# Designing an antibody Fv against a phage head closure protein

The target was a phage head closure protein from Bacteroidaceae, possibly a single domain of it: MQAGLLRDWVEIQQETVERDQLGGETRKWETILRTRARIQDKSGDLKEENREAVFTAIKNVSIRYRPGITRNMRLAWGGENYRILSIDRNRKNMSWDIKCELINE

The starting Fv, with VH and VL each numbered sequentially: VH: QVQLQQSGAELVKPGASVKLSCKASGYNFTDDAMYWVKQRPGQGLEWIGEIVPESGVTNFNEKFKSKATLTVDKSSSTAYMQLSSLTSEDSAVYYCTRDYYFDYWGQGTLVTVSA VL: DIQMTQSPASLSVSVGETVTITCRASENIYDAVAWYQQKQGKSPQLLVYAGELLMDGVPSRFSGSGSGTQYSLKINSLQSEDFGSYYCQHHFKLKPTFGGGTKLEIK

Predicted starting complex, target first:
């Protein structure tokens, strides 16, 4: 993958669960990777105008290949958090191609 | 061709500080994080910390958080590590290396702390 | 923090033999492991990354394998230039740690 196309820095985060002595659970997100990324809005879903709003909430993210990234992790970028929908390894580019969607509060 | 050129050997007294440099060439300095590694004579490798040159964000091995300070000068493509309050335990070779995979390494800088 | 336990600490072998070096992680590292070679007086060099991928220029007699918490570097038909020290390292979280190293000696 050409480094010049990787214009943004993103974080990949893993949820951790901490239990106190009373069995209470606290869930926190821990950054496990900071890396450069190419981030693109999904476009060219052409036809269904009501469906365009759904597709514009989706980002296609390419990062250099790093093992240990799974679908139960999330991506943080630009002050926002994104749920990972799919992760595909691109062996030609030595990259992960990640489809993700904005997590609304 | 990627090269990391480190500063020369240092002989310093206990309690002093030293600032080591690592000049990068052959790639865009702000594209990859810079990492620092310690190796005491006859011993293994120990990660010290990293700095993201574009933002200056750092991340440290807790053992070194109060010992090492990492900075960059983007205009000269140079990373720096300052080691403070030196003791004999700080006598080592210090390497800079770039990127998540540590794919290119500097030649190392020997620091000797001697009374 | 994730601990990497590397074995053996040293190994005496002859040219032509096959060598296996192992690393055990204290928790699952999802193949985020690298292997480095360091010859006497030189900087470490990356051999294998992401568990099994060889750096350009590394001979095919080197191979990485493993999963979960157990990983290995194998050197088939050892050559004289392969003697030196070898280190594993995990890259799964932001605080990568090295194994203790393996010194590979002739004879």
């Amino acid at each position: 993958m050409q480094a010049g196309l990787l214009r943004d820095w993103v974080e990949i985060q893993q949820e951790t669960v901490e239990r106190d002595q009373l069995g209470g659970e606290t869930r926190k997100w821990e950054t496990i990777l900071r890396t450069r990324a190419r981030i693109q809005d999904k476009s060219g879903d052409l036809k269904e105008e009501n469906r365009e709003a759904v597709f514009t909430a989706i980002k296609n993210v390419s990062i250099r290949y790093r093992p240990g990234i799974t679908r139960n992790m999330r991506l943080a970028w630009g002050g926002e958090n994104y749920r990972i929908l799919s992760i595909d390894r691109n062996r030609k580019n030595m990259s992960w191609d990640i489809k993700c969607e904005l997590i609304n509060e | 061709q990627v090269q990391l050129q480190q500063s020369g050997a240092e002989l310093v007294k206990p309690g002093a500080s030293v600032k080591l440099s690592c000049k990068a060439s052959g790639y865009n300095f702000t594209d990859d994080a810079m990492y620092w590694v310690k190796q005491r004579p006859g011993q293994g490798l120990e990660w010290i910390g990293e700095i993201v040159p574009e933002s200056g964000v750092t991340n440290f091995n807790e053992k070194f958080k109060s010992k090492a300070t990492l900075t960059v000068d983007k205009s000269s493509s140079t990373a720096y590590m300052q080691l403070s309050s030196l003791t004999s335990e700080d006598s080592a070779v210090y390497y800079c290396t770039r990127d998540y995979y540590f794919d290119y390494w500097g030649q190392g800088t020997l620091v000797t702390v001697s009374a | 923090d994730i601990q990497m336990t590397q074995s053996p600490a040293s190994l005496s072998v002859s040219v032509g033999e096959t060598v296996t070096i192992t690393c055990r992680a204290s928790e699952n590292i999802y193949d985020a492991v690298a292997w480095y070679q360091q010859k006497q007086g030189k900087s470490p060099q990356l051999l294998v990354y992401a568990g099994e991928l060889l750096m350009d220029g590394v001979p095919s007699r080197f191979s990485g394998s493993g999963s979960g918490t157990q990983y290995s570097l194998k050197i088939n038909s050892l050559q004289s230039e392969d003697f030196g020290s070898y280190y594993c390292q995990h890259h799964f979280k932001l605080k990568p740690t090295f194994g203790g190293g393996t010194k590979l000696e002739i004879k």

All structures and effects on binding were computed rather than measured, and may be mistaken.

## VL CDR3 and the strand around target I32

Step 1, VH N59L with VL L94K, was predicted to bind far worse than its parent, the starting design. VH N59 had only grazed target R34, whereas VL L94 had rested on target T31, I32 and L33. The variant could not be placed reliably on the target. A charged lysine probably suited that largely nonpolar patch poorly, though the two edits could not be separated.

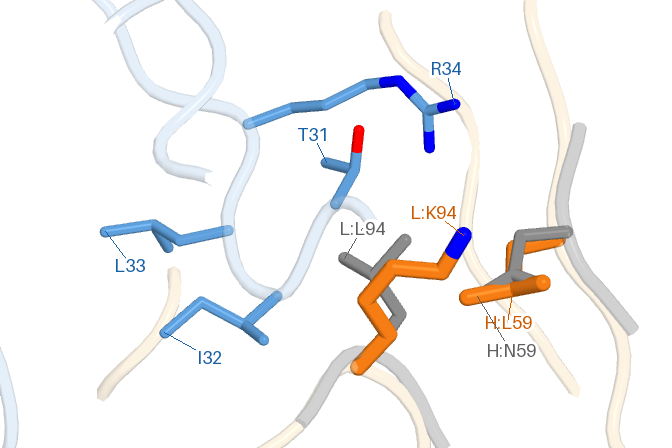
VL L94K and VH N59L beside target T31, I32, L33 and R34, with old side chains in gray, new ones in orange and target residues in blue. Each close-up shows one of several predicted models, with close polar atoms joined by dashes; only those that persist from model to model count as bonds in the text.

In step 2, VL F92V was expected to reduce affinity sharply. The phenylalanine had lain against target G68, and with valine no dependable binding geometry emerged. Glycine leaves the backbone exposed for a flat ring to cover, which a short, branched side chain presumably could not do.

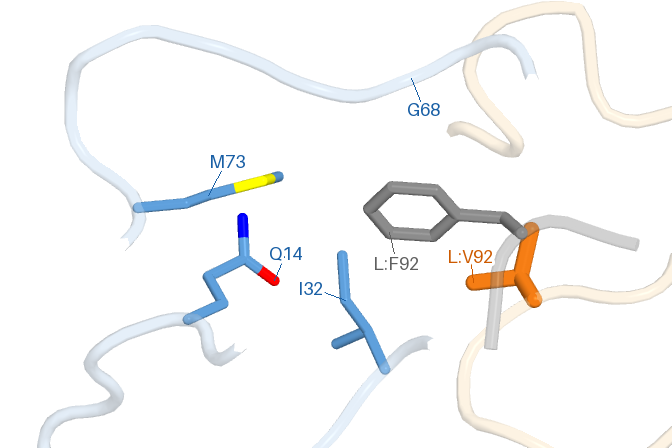
VL F92V with target Q14, I32, G68 and M73.

## The VH loops, target W9 and the arginines

Step 3 combined VH D99E/Y101Q and was predicted to be harmless, though no improvement. VH D99 had formed salt bridges with target R64 and R66, while VH Y101 had hydrogen-bonded to the backbone of target Y65 and leaned on R66. Both replacements made only faint contact. VH Y100 also left target L33, and VL D31 reached target P67. The tolerance of these losses suggested that neither original side chain was essential. The parent was kept.

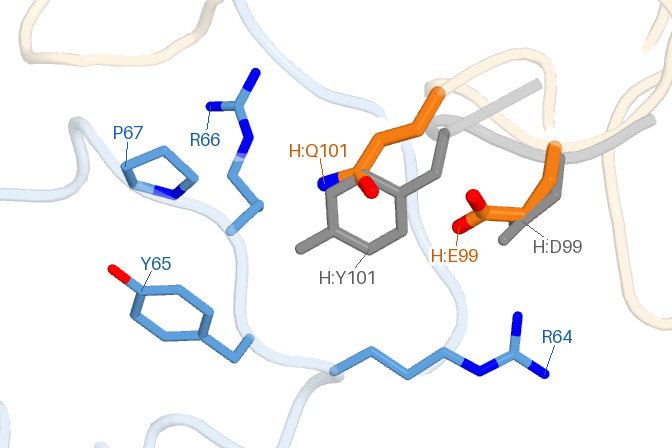
VH D99E/Y101Q with target R64, Y65, R66 and P67.

VH D31N/V52D, in step 4, was predicted to be harmful. Neutral VH N31 gave up the salt bridge to target R36 and merely brushed it and W9. VH D52 still met target W9, but set a carboxylate against a ring that valine had covered with hydrocarbon. Either edit could have been costly. New contacts from VL D31 to target P67 and VL F92 to target I32 came with the loss of those from VH D99 to target R66 and VL L94 to target L33.

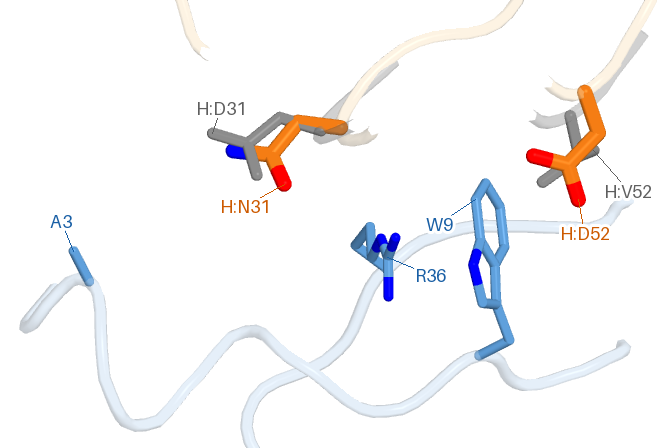
VH D31N/V52D with target A3, W9 and R36.

Step 5 introduced VH A33L/V57I, which was expected to enhance affinity. VH A33 had scarcely reached target W9, and leucine packed against it. VH V57 had lacked a stable partner, and isoleucine met target R34, whose long side chain offers nonpolar surface as well as charge. The added bulk plausibly filled space at both sites, even though VL L94 lost touch with target L33. This variant became the parent.

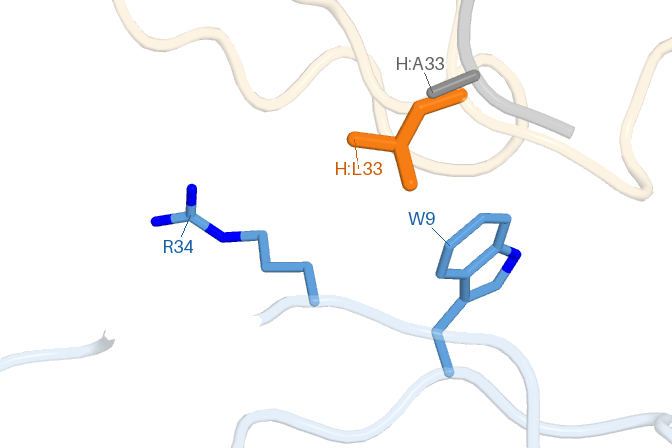
VH A33L with target W9 and R34.

## The loops around target P67 and R34

With VL A32V, step 6 was predicted to bind better and supplied the next parent. Alanine had contacted target P67, and valine covered R66 as well, probably fitting this loop more snugly. Elsewhere, VL K93 traded packing on target I32 for a salt bridge to target E30, and VL L94 regained target L33. VH E54 lost its packing on target W9, as did VH I57 on target R34. The benefit belonged to one edit, but not necessarily to one contact.

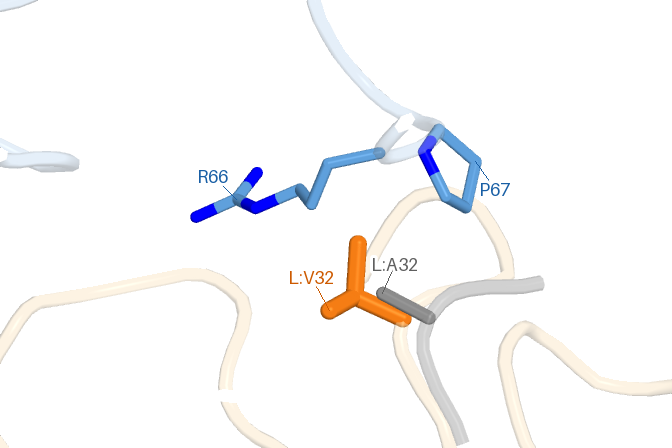
VL A32V with target R66 and P67.

Step 7, VH L33S/N59Y, left predicted affinity about the same and was not retained. Serine withdrew almost entirely from target W9, while tyrosine turned a glancing contact with target R34 into real packing. VL L94 also reached R34, and VL F92 lost target M73. A gain at R34 may have offset a loss at W9, but neither edit was tried alone.

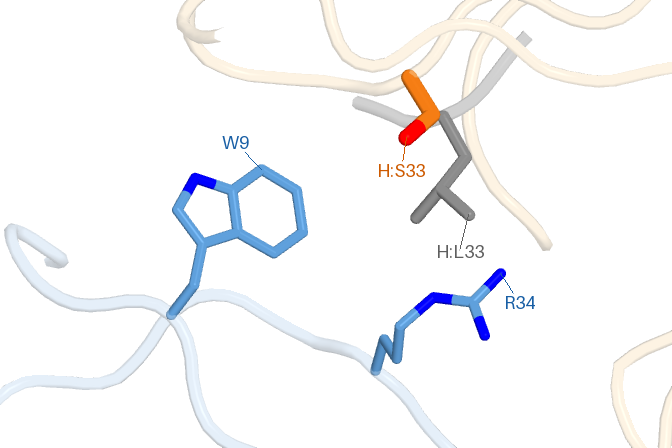
VH L33S with target W9 and R34.

Step 8 made VL L53K/K93I and was predicted to be very harmful. VL L53 had only skimmed target M94, whereas VL K93 had packed against target E30 and paired with its charge. No reliable complex was obtained. Isoleucine could not preserve that salt bridge, and the new lysine added positive charge near an arginine-rich surface, so both edits were plausible causes.

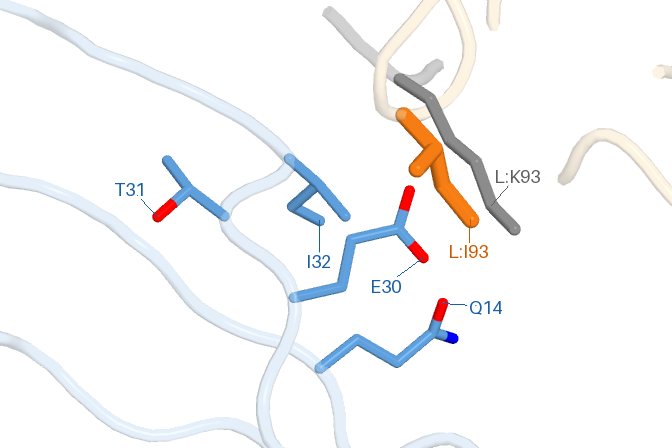
VL K93I, laid onto the parent's pose, with target Q14, E30, T31 and I32.

A large drop in affinity was expected from step 9, VH D32P with VL Y30P. The aspartate had formed a salt bridge with target R64, and the tyrosine had covered target G68. The variant had no well-defined placement. Proline offers neither charge nor an aromatic face, and it restricts the backbone, so either CDR1 may also have been distorted.

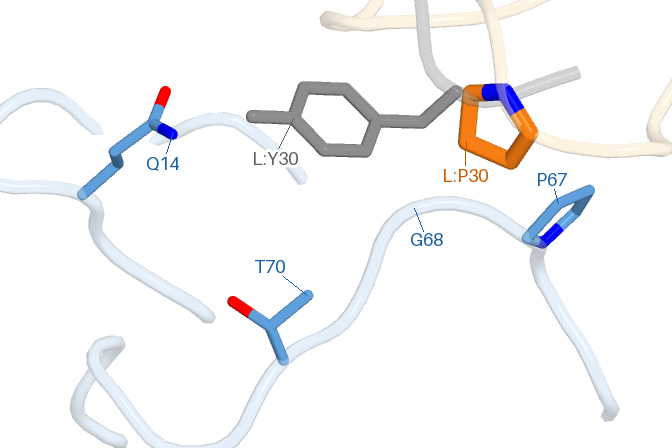
VL Y30P with target Q14, P67, G68 and T70.

## VH CDR3 and the VL contacts from target E30 to G68

Step 10 removed a single hydroxyl through VH Y100F, and the variant was predicted to bind far worse. Tyrosine had packed against target L33 and R66, yet phenylalanine gave no trustworthy pose. Those contacts did not explain so large an effect, since the ring remained. The hydroxyl may have had a polar role that the parent's model did not show.

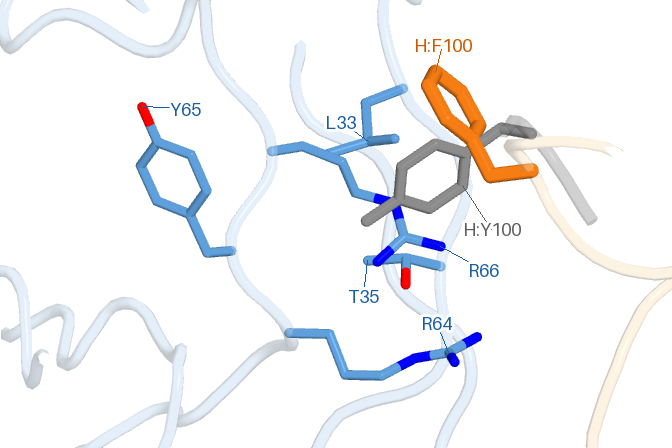
VH Y100F with target L33, T35, R64, Y65 and R66.

In step 11, VL Y30W/L94F was expected to reduce affinity. The modelled Fv also moved, leaving the contacts of VL Y30 with target G68 and VL L94 with target T31, I32 and L33. VL W30 now lay on target K42, I58 and K99. VL F94 packed on target R71 and I84 through I87, with a backbone hydrogen bond to R71. The larger rings perhaps did not fit the original site, and extensive packing elsewhere did not make a better design.

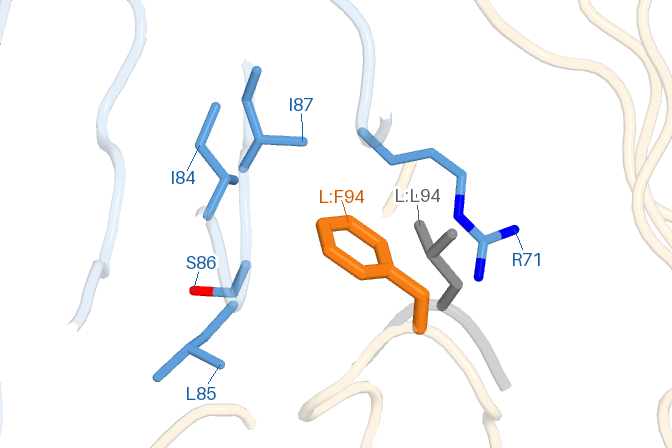
VL L94F, with the parent laid onto the variant's pose, beside target R71, I84, L85, S86 and I87.

Step 12, VL F92L, was predicted to be strongly harmful. In this parent, VL F92 packed against target Q14, I32, G68 and M73 and made a backbone hydrogen bond to target R66. Leucine, like valine earlier, yielded no dependable complex. Hydrophobicity alone seemed insufficient, pointing to the ring's size and flat shape.

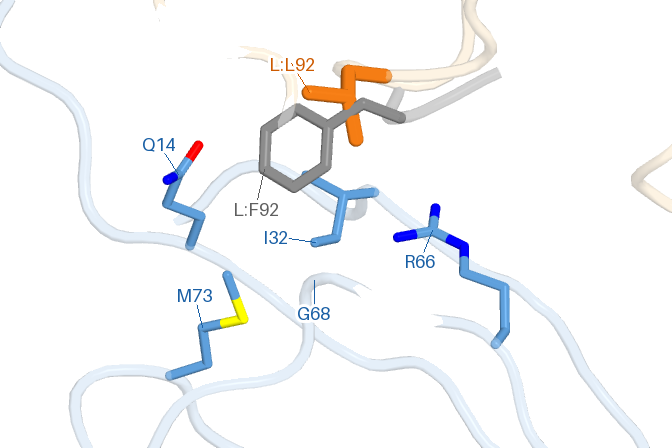
VL F92L, laid onto the parent's pose, with target Q14, I32, R66, G68 and M73.

VL K93G, in step 13, was predicted to bind worse. Glycine lost the packing and salt bridge with target E30 and made only slight contact with target I32. VH Y101 gained packing on target R66, but the backbone hydrogen bonds from VL H91 and F92 to that arginine disappeared. Lysine thus appeared to matter for its charge, and perhaps for steadying a loop that glycine made more flexible.

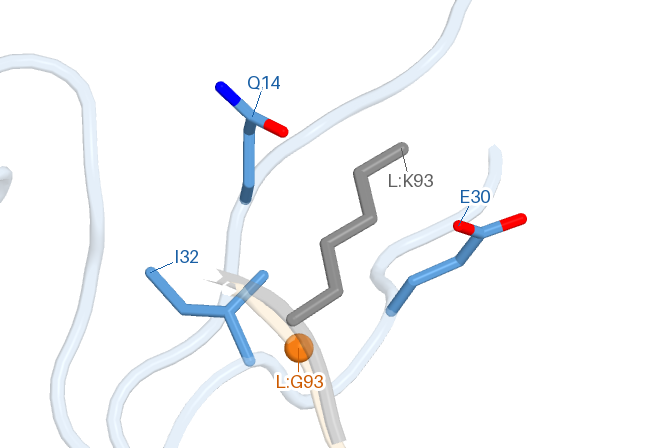
VL K93G with target Q14, E30 and I32.

## The surface around target R64 and Y65

Step 14 joined VH L33I/D99F, a pair predicted to be helpful, and it became the parent. Isoleucine kept the contact with target W9 and added R34. Phenylalanine replaced a salt bridge to target R64 with packing against it, an arrangement that can suit arginine's flat, charged end. VH Y100 gained a hydrogen bond to the backbone of target R64, and VH Y101 packed on target R66. As in step 3, VH D99 appeared dispensable, although neither edit could claim the gain alone.

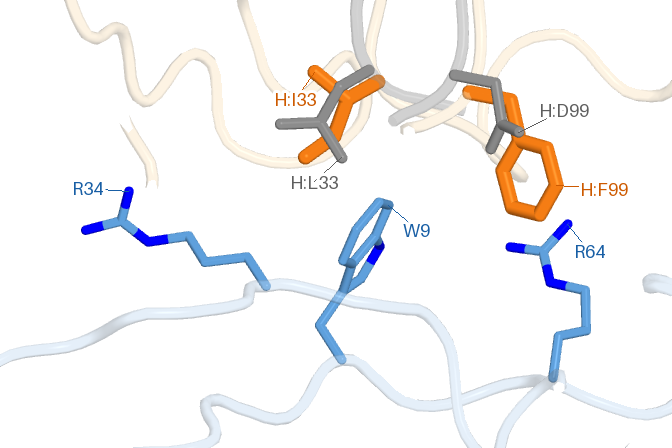
VH L33I/D99F with target W9, R34 and R64.

Step 15, VH Y100R, was expected to reduce affinity greatly. Tyrosine had packed on target L33 and R66 and bonded to the R64 backbone, and arginine left the complex without a reliable pose. Repulsion from the target's arginines was possible, but neutral phenylalanine had fared badly too. Together, the results suggested a need for both ring and hydroxyl.

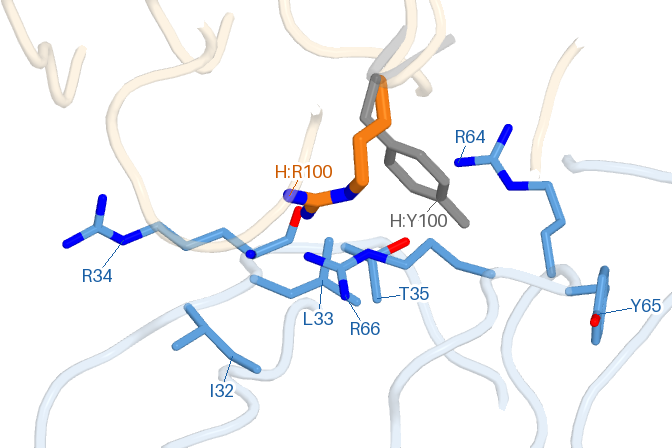
VH Y100R, laid onto the parent's pose, with target L33, R64, Y65 and R66.

For step 16, VL L53Y/F92G, much worse binding was predicted, and the parent was kept. VL L53 had rested on target Y65, and VL F92 on target Q14, I32 and M73, with its backbone bonded to R66. No credible placement was found. Given steps 2 and 12, losing the phenylalanine could have been enough, so the effect of VL L53Y remained unknown.

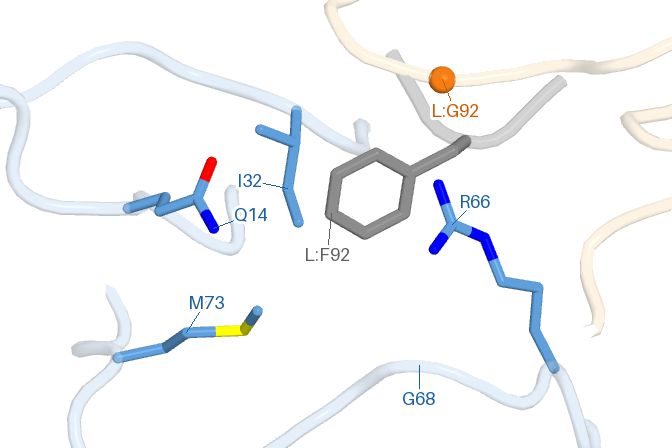
VL F92G, laid onto the parent's pose, with target Q14, I32, R66, G68 and M73.

## What the target favored

The best design came from step 14 and carried VH A33I/V57I/D99F and VL A32V. It had a confidently modelled interface and was predicted to bind far better than the start.

Its sequence was: VH: QVQLQQSGAELVKPGASVKLSCKASGYNFTDDIMYWVKQRPGQGLEWIGEIVPESGITNFNEKFKSKATLTVDKSSSTAYMQLSSLTSEDSAVYYCTRFYYFDYWGQGTLVTVSA VL: DIQMTQSPASLSVSVGETVTITCRASENIYDVVAWYQQKQGKSPQLLVYAGELLMDGVPSRFSGSGSGTQYSLKINSLQSEDFGSYYCQHHFKLKPTFGGGTKLEIK

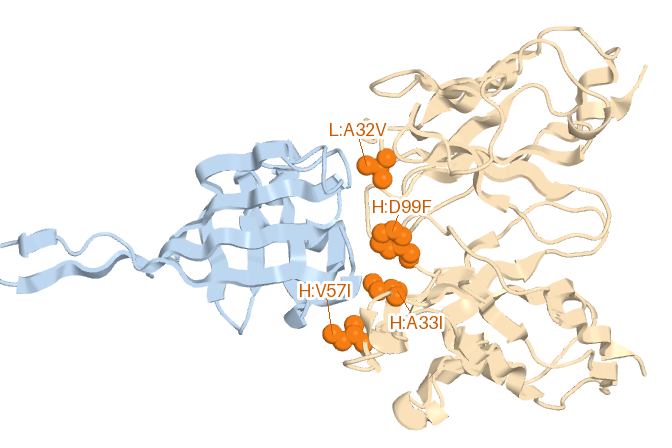
The whole final complex, with the target in pale blue, the binder in pale orange and side chains that differ from the start as orange spheres.

The predictions favored keeping phenylalanine at VL 92, against target Q14, I32 and M73, tyrosine at VH 100, against target L33 and R66, and lysine at VL 93, opposite target E30. Each had the support of single edits. Valine at VL 32, over target R66 and P67, was the only improvement isolated in that way.

Paired edits gave weaker support to leucine or isoleucine at VH 33 beside target W9, and to phenylalanine at VH 99 against target R64. VH I57 was carried along but made no steady contact in the final model. Paired edits also favored retaining VH D31 and D32 opposite target R36 and R64, VH V52 on target W9, VL Y30 on target G68, and VL L94 on the target's T31 to L33 strand.

The predictions argued against shrinking VL F92, replacing VH Y100 even conservatively, or removing the side chain of VL K93. More tentatively, they disfavored charges on the nonpolar contacts, prolines at VH 32 and VL 30, and larger rings at VL 30 and 94. Overall, they favored closer nonpolar packing around an intact set of aromatic and charged anchors.